Engineer: A lone tryptophan sits in the mostly helical site on our target, the OmdA domain containing protein from Actinomycetes.

The target sequence is: MLSGVEVLVADRAGWRGWLAQHHATEPAAWVILTKKGGTVTALSYEDAVLEALCFGWIDGQGRGRDAETTFIRFTPRGPKSKWSMSNVRRVALLEDEGLMTDAGRAVIEAAQADGRWDAAIAAD

The starting binder is a nanobody: QVQLQESGGGLVQAGGSLRLSCAASGSVSSIAFMGWYRQAPGKQREFVAISILRITYYAGSVKGRFTISRDNAKNTVYLQMNSLEPEDTAVYYCNVNQDDRNYWGQGTQVTVSA

Structure prediction before any mutation:
């Protein structure tokens, strides 16, 4: 079983708050999201991905939780983590909104230094 | 349908400068993504510079020498190319992404002589 604390937050701001406090020290989080039609949390998958980008984290494996919810595992990006043009665009939008953090920028700077960022743009 | 018109290419000696322009027309809405790519003979197309809203990215080989800018009122993107080198010789293409669709110009030739 893959490690990670279980995280249930009310909404996007809650997830951002958790990341702000824990992104540098926790190795993983199993984030609880609501299946279609459910009301357990207002945190959407897309918003979870966006806030993860802000702190240099990435989504990974999903796992069922119960009838109304699922888990998505989030972890810090590793040094070999690939980037996509979609994520390059998301990062630019997050920067324009003032949401990116230095932790997220550090991970991006590493990808720029070793060519993974340029590869994401060229592949599009 | 978006149409792109590049201009400003030509022949220049090494160390010189050129300024490329690309105007978007047709069914144009608010364009977040505009950029420049290039292709030298026998090589794959590579990105040169992109602008996403206020954020810019440059290929490492042109950083510090080239500057992308845009005039949103005219739906036009520019590429100021300084300190040109023979290795910059290529066909330069304008690219726009609108509604998850990529549009490409016809290209403008830039030739840098030694």
């Amino acid at each position: 079983m893959l490690s990670g604390v279980e995280v249930l937050v009310a909404d996007r701001a809650g997830w951002r708050g958790w990341l702000a406090q824990h992104h540098a020290t926790e190795p993983a989080a199993w984030v609880i999201l609501t299946k279609k039609g459910g009301t357990v949390t207002a945190l959407s998958y897309e918003d979870a991905v966006l806030e993860a980008l802000c702190f240099g984290w990435i989504d990974g494996q999903g796992r069922g939780r119960d009838a109304e919810t699922t888990f998505i595992r989030f972890t810090p990006r590793g040094p070999k983590s690939k980037w996509s043009m979609s994520n390059v665009r998301r990062v630019a939008l997050l920067e324009d909104e003032g949401l990116m953090t230095d932790a997220g920028r550090a991970v991006i700077e590493a990808a720029q230094a070793d060519g993974r960022w340029d590869a994401a743009i060229a592949a599009d | 349908q978006v149409q792109l018109q590049e201009s400003g290419g030509g022949l220049v000696q090494a160390g010189g400068s050129l300024r490329l322009s690309c105007a978007a027309s047709g069914s144009v809405s608010s364009i977040a993504f505009m950029g420049w790519y290039r292709q030298a003979p026998g090589k794959q197309r590579e990105f040169v510079a992109i602008s996403i809203l206020r954020i810019t990215y440059y290929a490492g080989s042109v950083k510090g020498r080239f500057t992308i800018s845009r005039d949103n009122a005219k739906n036009t993107v520019y590429l100021q190319m300084n300190s040109l080198e023979p290795e910059d010789t290529a066909v330069y293409y304008c690219n726009v992404n609108q509604d998850d669709r990529n549009y490409w110009g016809q290209g403008t030739q830039v030739t840098v002589s030694a």

How do the two meet?

Analyst: That tryptophan is the target's Trp117, numbering sequentially along each chain rather than by an antibody scheme. The site combines nonpolar residues such as Val88, Ala92 and Ile121 with the charged Arg89, Glu95, Asp96 and Asp118. The binder engages it mainly through its CDR2 loop, while framework Phe47 rests against the target's Asp118 and Ile121. All structures here are modelled, and the binding effects are predicted by scoring them, not measured.

Engineer: Call the best design so far the template. What does the binder change Tyr58→Ala, in CDR2, do?

Analyst: Predicted affinity increases, and Ala58 enters the template. Both tyrosine and alanine only graze the target's Asp118, so the contacts don't explain the gain.

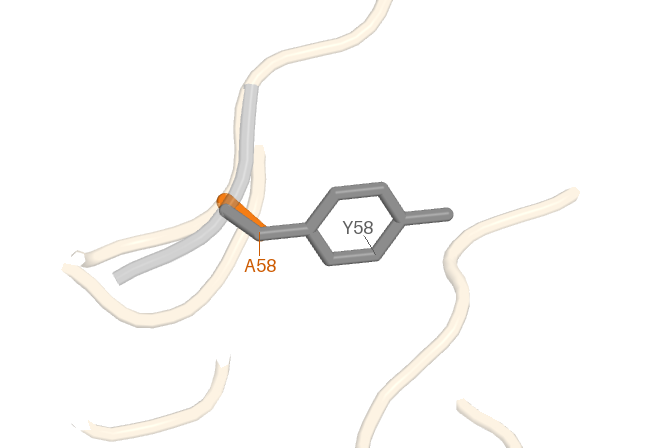
Tyr58→Ala, with the old side chain gray and the new one orange; target residues, blue in close-ups, are too distant to be drawn here. Throughout, dashed lines are the polar contacts of just the one model drawn; the text follows the consensus of the predictions, so the two can differ.

Engineer: What about Phe33→Leu, in CDR1?

Analyst: It comes out behind in the prediction, so Phe33 stays. The ring lies against the target's Met85, whereas leucine only brushes Met85 and Arg89. The smaller side chain probably gives up packing without offering another interaction in return.

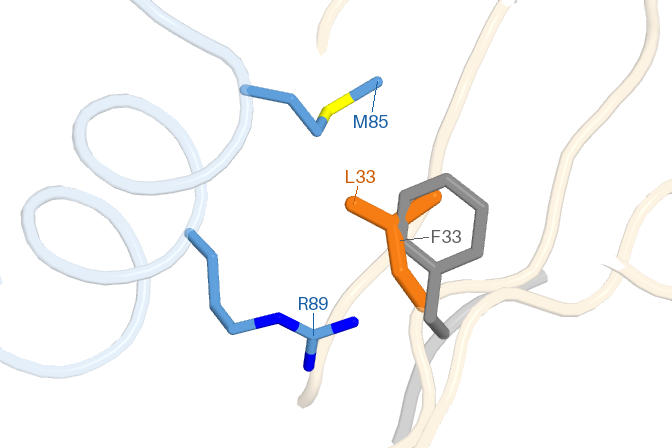
Phe33→Leu beside the target's Met85 and Arg89.

Engineer: How does Tyr57→Phe fare in CDR2?

Analyst: It is about level by the score, and the template keeps tyrosine. Both rings sit against the target's Val88 and Trp117, with phenylalanine also meeting Ala92. That suggests the hydroxyl contributes little in this nonpolar patch.

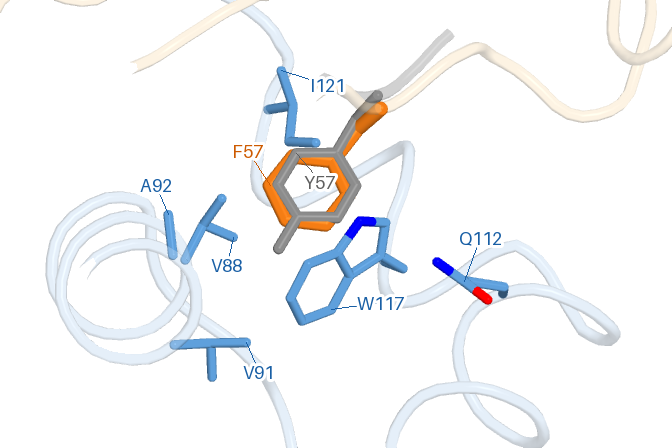
Tyr57→Phe among target residues including Val88, Ala92 and Trp117.

Engineer: And Ile55→Asp, in the same loop?

Analyst: The calculation strongly disfavors it, and Ile55 remains. Isoleucine packs against the target's Ala92 and Glu95, but the aspartate variant cannot be placed reliably. A plausible reason is that it removes nonpolar surface while bringing a negative charge near the target's acidic Glu95 and Asp96.

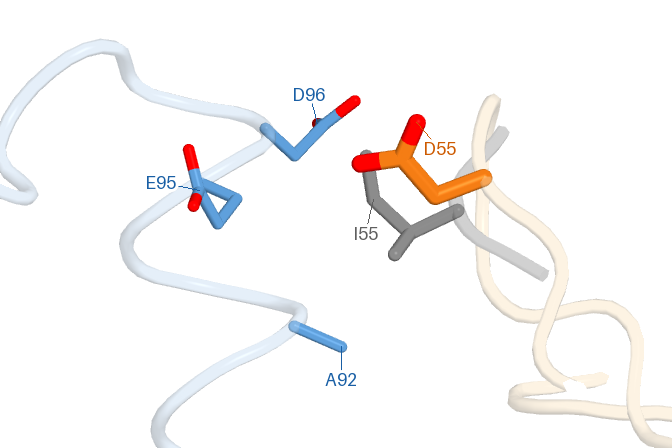
Ile55→Asp laid onto the template's pose, with the target's Ala92, Glu95 and Asp96.

Engineer: What happens with Tyr57→Met?

Analyst: Predicted affinity decreases sharply, so the change is dropped. Tyrosine's contacts with the target's Val88 and Trp117 give way to an uncertain binding arrangement. Since phenylalanine is tolerated, I infer that a flexible nonpolar chain cannot replace a flat, rigid ring here.

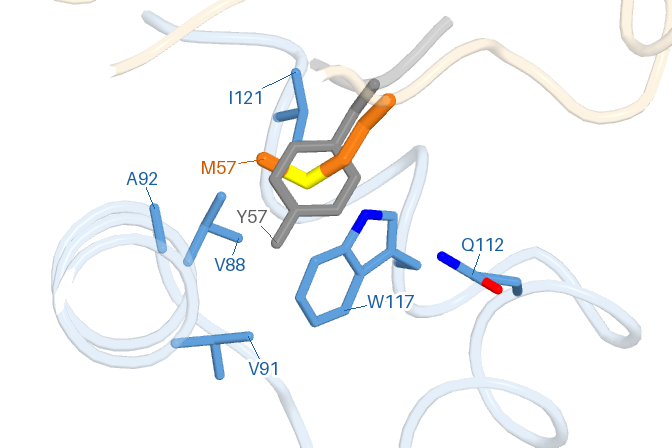
Tyr57→Met with nearby target residues including Val88, Trp117 and Ile121.

Engineer: Take Arg54→Ile, also in CDR2.

Analyst: It is far inferior by the score, and arginine stays. Arg54 lies against the target's Asp96, forms a salt bridge with its side chain and hydrogen bonds to its backbone. The variant has no dependable modelled position, but an isoleucine side chain can supply neither polar interaction, which likely accounts for the loss.

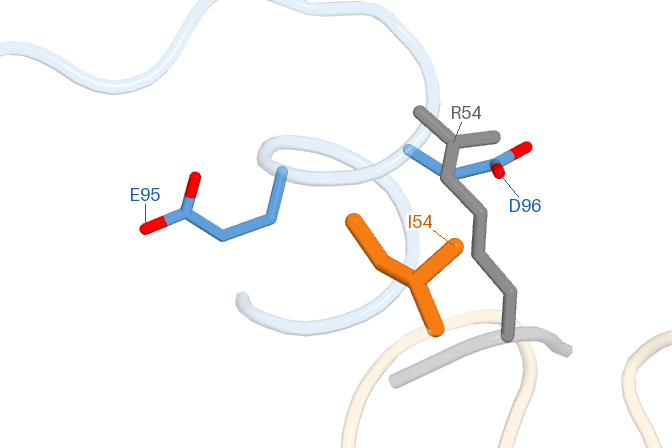
Arg54→Ile near the target's Glu95 and Asp96.

Engineer: This step pairs CDR1 and CDR3 changes, Ala32→Asp + Asn102→Ser. What is the result?

Analyst: The pair comes out ahead in the prediction, and both join the template. Ala32 has no persistent target contact, while Asp32 forms a salt bridge with the target's Arg89. Binder Ile55 also gains contact with the target's Asp96. Position 102 has no stable partner before or after. The new charge pairing is the likeliest explanation, though neither change is tested alone.

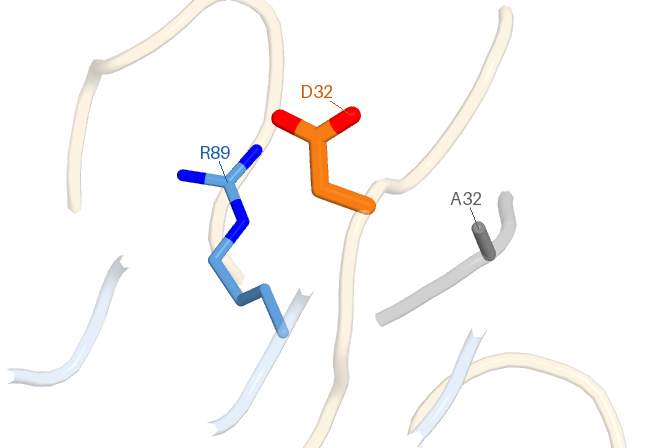
Ala32→Asp beside the target's Arg89.

Engineer: What about Leu53→Trp + Asp100→Gln, in CDR2 and CDR3?

Analyst: Together they are expected to hurt badly, and neither is kept. Leu53 nestles against the target's Leu93 and Asp96, whereas the bulkier tryptophan only skims Arg89, Ala92 and Leu93. Binder Asp100 has a salt bridge to that same Arg89, and neutral glutamine holds no lasting contact. Poorer packing, lost charge pairing or both could be responsible.

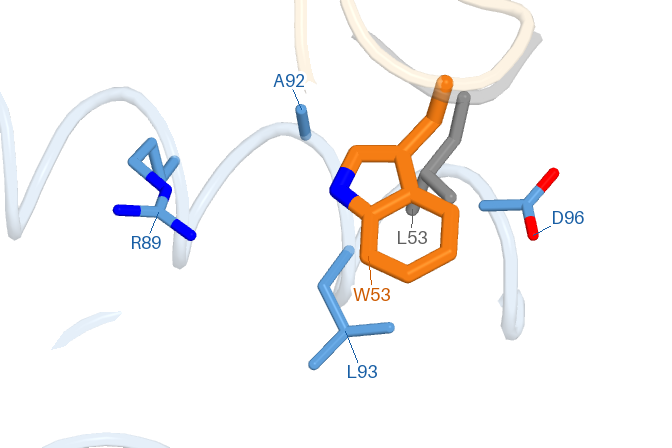
Leu53→Trp with the target's Arg89, Ala92, Leu93 and Asp96.

Engineer: How does Tyr57→Trp compare?

Analyst: It is superior by the score, and Trp57 is carried forward. It keeps tyrosine's contacts with the target's Val88 and Trp117 and adds Val91 and Ala92, although binder Ile55 loses its contact with Asp96. The broader ring seems to cover this nonpolar patch more fully while retaining the flat shape that methionine lacks.

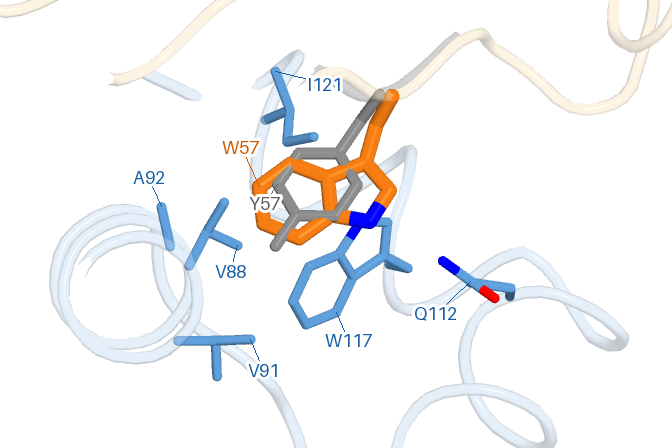
Tyr57→Trp among target residues including Val88, Val91, Ala92 and Trp117.

Engineer: And Ile50→Leu, in CDR2?

Analyst: The calculation disfavors it, so isoleucine remains. Ile50 rests on the target's Ile121, and leucine reaches both Ile121 and Met85. The contacts don't account for the decline, and touching more of the target need not mean fitting it better.

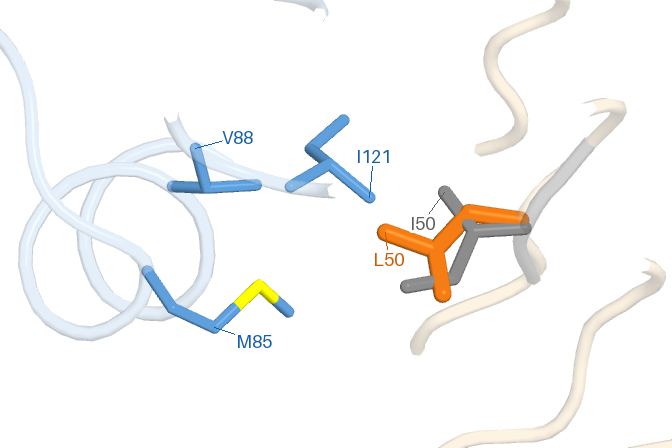
Ile50→Leu near the target's Met85, Val88 and Ile121.

Engineer: What does Phe33→Tyr do?

Analyst: Predicted affinity is essentially unchanged, and the template stands. Either ring packs against the target's Met85 and Arg89, so the added hydroxyl appears to be accommodated without finding a useful role.

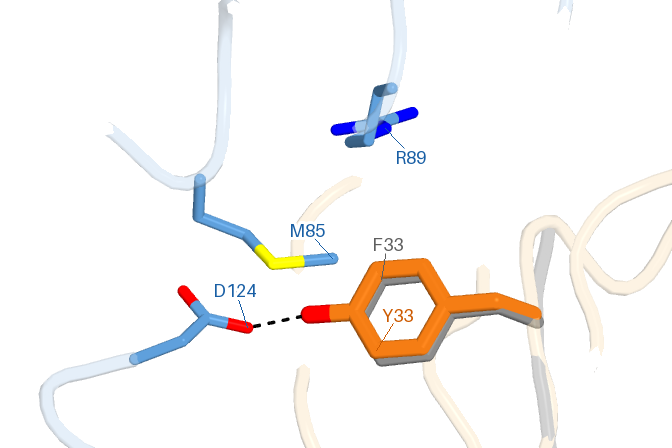
Phe33→Tyr with the target's Met85, Arg89 and Asp124.

Engineer: Consider Ile50→Tyr + Ala58→Val, both in CDR2.

Analyst: That step falls far behind in the prediction and is discarded. In the template, Ile50 meets the target's Ile121 and Ala58 lightly touches Asp118. The variant's placement is too uncertain to assign contacts. Tyrosine may crowd the interface, but its effect cannot be separated from valine's.

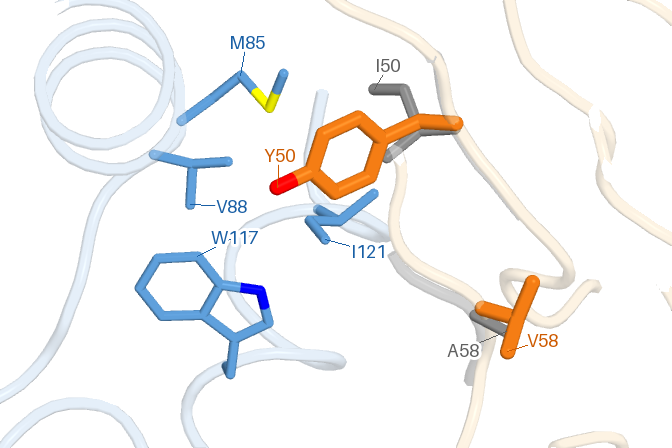
Ile50→Tyr + Ala58→Val with the target's Met85, Val88, Trp117 and Ile121.

Engineer: What happens with Phe33→Asp?

Analyst: It is expected neither to help nor to hurt appreciably, so Phe33 stays. Aspartate trades the ring's packing against the target's Met85 and Arg89 for a salt bridge to Arg89. Meanwhile, binder Asp32 and Asp100 lose their bridges to that arginine, as though the acids compete for it. Position 33 seems able to work through either a ring or a negative charge, and leucine offers neither.

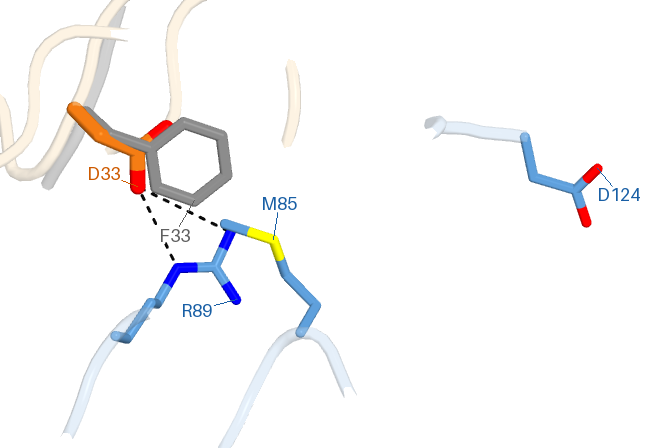
Phe33→Asp beside the target's Met85, Arg89 and Asp124.

Engineer: And Ala59→Asn, at the end of CDR2?

Analyst: Predicted affinity decreases, and alanine is retained. Each residue makes only glancing contact with the target's Asp118, leaving no clear structural explanation.

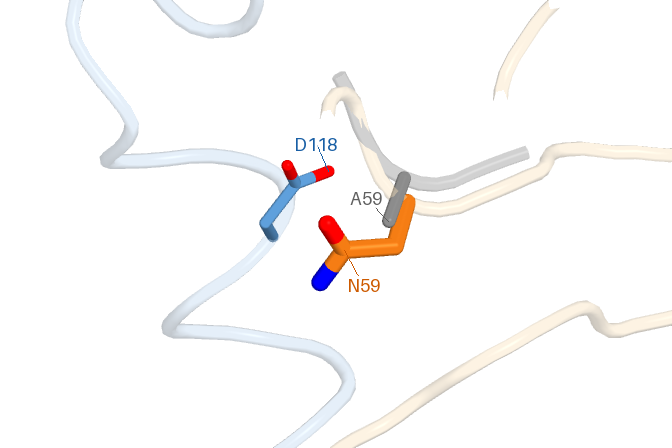
Ala59→Asn near the target's Asp118.

Engineer: How about Leu53→Arg + Trp57→Phe?

Analyst: The combination is inferior by the score, and neither change is adopted. Arg53 preserves leucine's contacts with the target's Leu93 and Asp96 and adds a salt bridge to Asp96, which binder Ile55 also touches again. Phe57 keeps the target's Val88 and Trp117 but loses Val91 and Ala92. The smaller ring may cost more than the bridge returns, which fits the earlier steps at position 57, though Arg53's own effect is unknown.

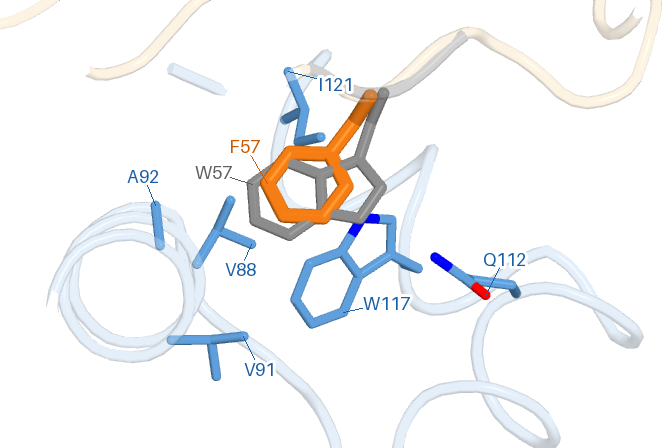
Trp57→Phe among target residues including Val88, Val91, Ala92 and Trp117.

Engineer: What comes of Ile50→Arg + Leu53→Ile?

Analyst: It is heavily disfavored by the calculation, so the template holds. Ile50 normally contacts the target's Ile121, and Leu53 its Leu93 and Asp96, but no trustworthy arrangement emerges for the variant. A long, charged arginine may suit the nonpolar Ile121 poorly, and altered branching at position 53 could also contribute.

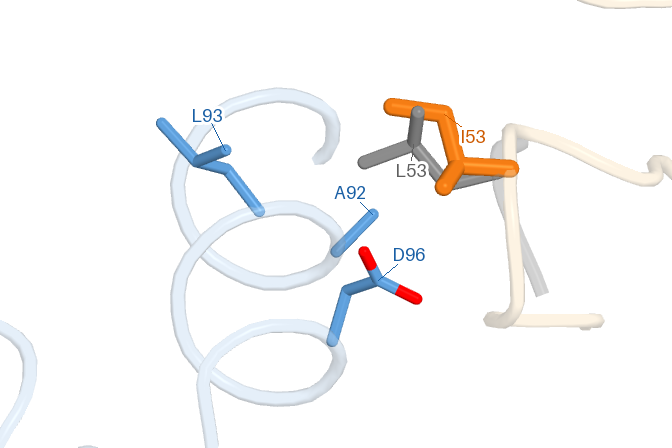
Leu53→Ile laid onto the template's pose, with the target's Ala92, Leu93 and Asp96.

Engineer: And Trp57→Gln?

Analyst: Predicted affinity drops steeply, and tryptophan stays. Its ring spans the target's Val88, Val91, Ala92 and Trp117, while the glutamine variant cannot be positioned with confidence. Alongside the methionine result, this suggests the patch needs an aromatic face, with flexible chains faring poorly whether polar or not.

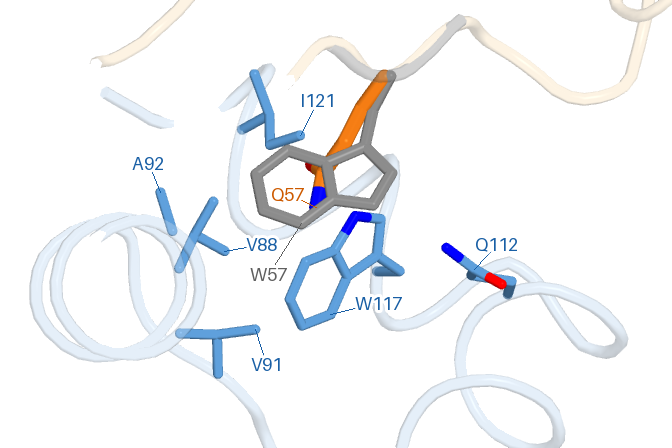
Trp57→Gln laid onto the template's pose, near target residues including Val88, Val91, Ala92 and Trp117.

Engineer: What does Asn97→Ala do in CDR3?

Analyst: It is expected to hurt, so Asn97 is kept. Both residues only brush the target's Arg89, but elsewhere binder Asp100 loses its salt bridge to Arg89, and framework Tyr37 loses its hydrogen bond to the backbone of the target's Ile121. Asparagine may therefore help hold other binder residues in place.

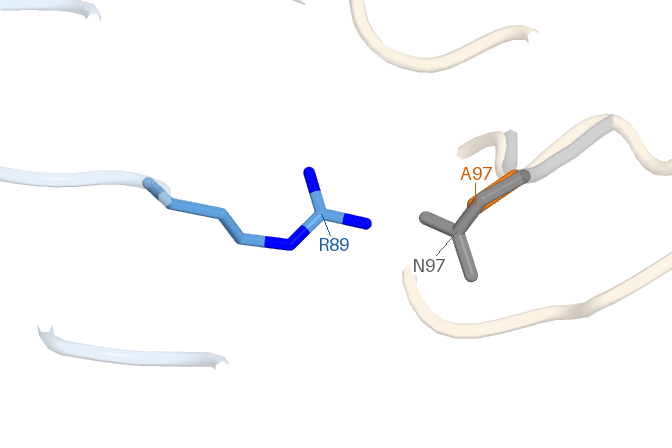
Asn97→Ala beside the target's Arg89.

Engineer: Which design is best overall?

Analyst: The template carrying Ala32→Asp + Tyr57→Trp + Tyr58→Ala + Asn102→Ser. It comes out far ahead of the start in the prediction, with a confidently modelled interface.

Its sequence is: QVQLQESGGGLVQAGGSLRLSCAASGSVSSIDFMGWYRQAPGKQREFVAISILRITWAAGSVKGRFTISRDNAKNTVYLQMNSLEPEDTAVYYCNVNQDDRSYWGQGTQVTVSA

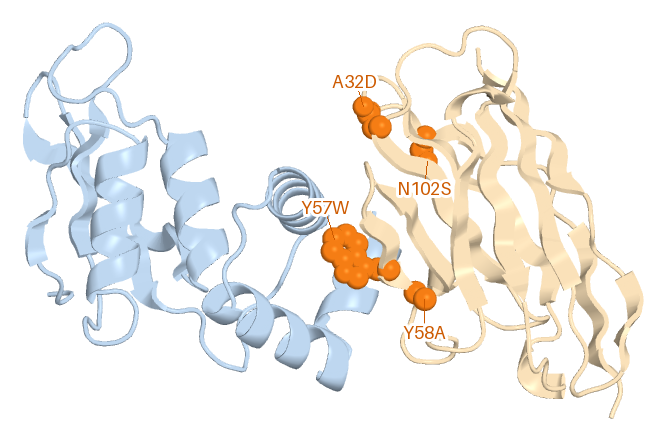
The whole final complex, with the target pale blue, the binder pale orange and the side chains that differ from the start as orange spheres.

Engineer: So what does this target want from a binder?

Analyst: The predictions favor a broad aromatic ring at binder position 57, with tryptophan the best of those tried, over the target's Val88, Val91, Ala92 and Trp117. They also favor Arg54 paired with the target's Asp96, Ile55 against its Ala92 and Glu95, and Ile50 on its Ile121. Leu53 covers the target's Leu93, though its replacements appear only in paired changes.

Around the target's Arg89, the favored design places acidic Asp32 and Asp100, plus a ring at position 33 that also meets the target's Met85. Another acid there brings no predicted gain. Alanine is preferred at binder positions 58 and 59 for unclear reasons, and Asn97 may give indirect support. Framework Tyr37, Phe47 and Gly60 complete the interface around the target's Asp118, Ile121 and Ala122.

The predictions argue against flexible nonaromatic chains at binder position 57, an acid at 55, a nonpolar replacement for Arg54, and leucine at 33 or 50. Bulky or charged residues at 50 also look risky, although that evidence comes only from paired changes.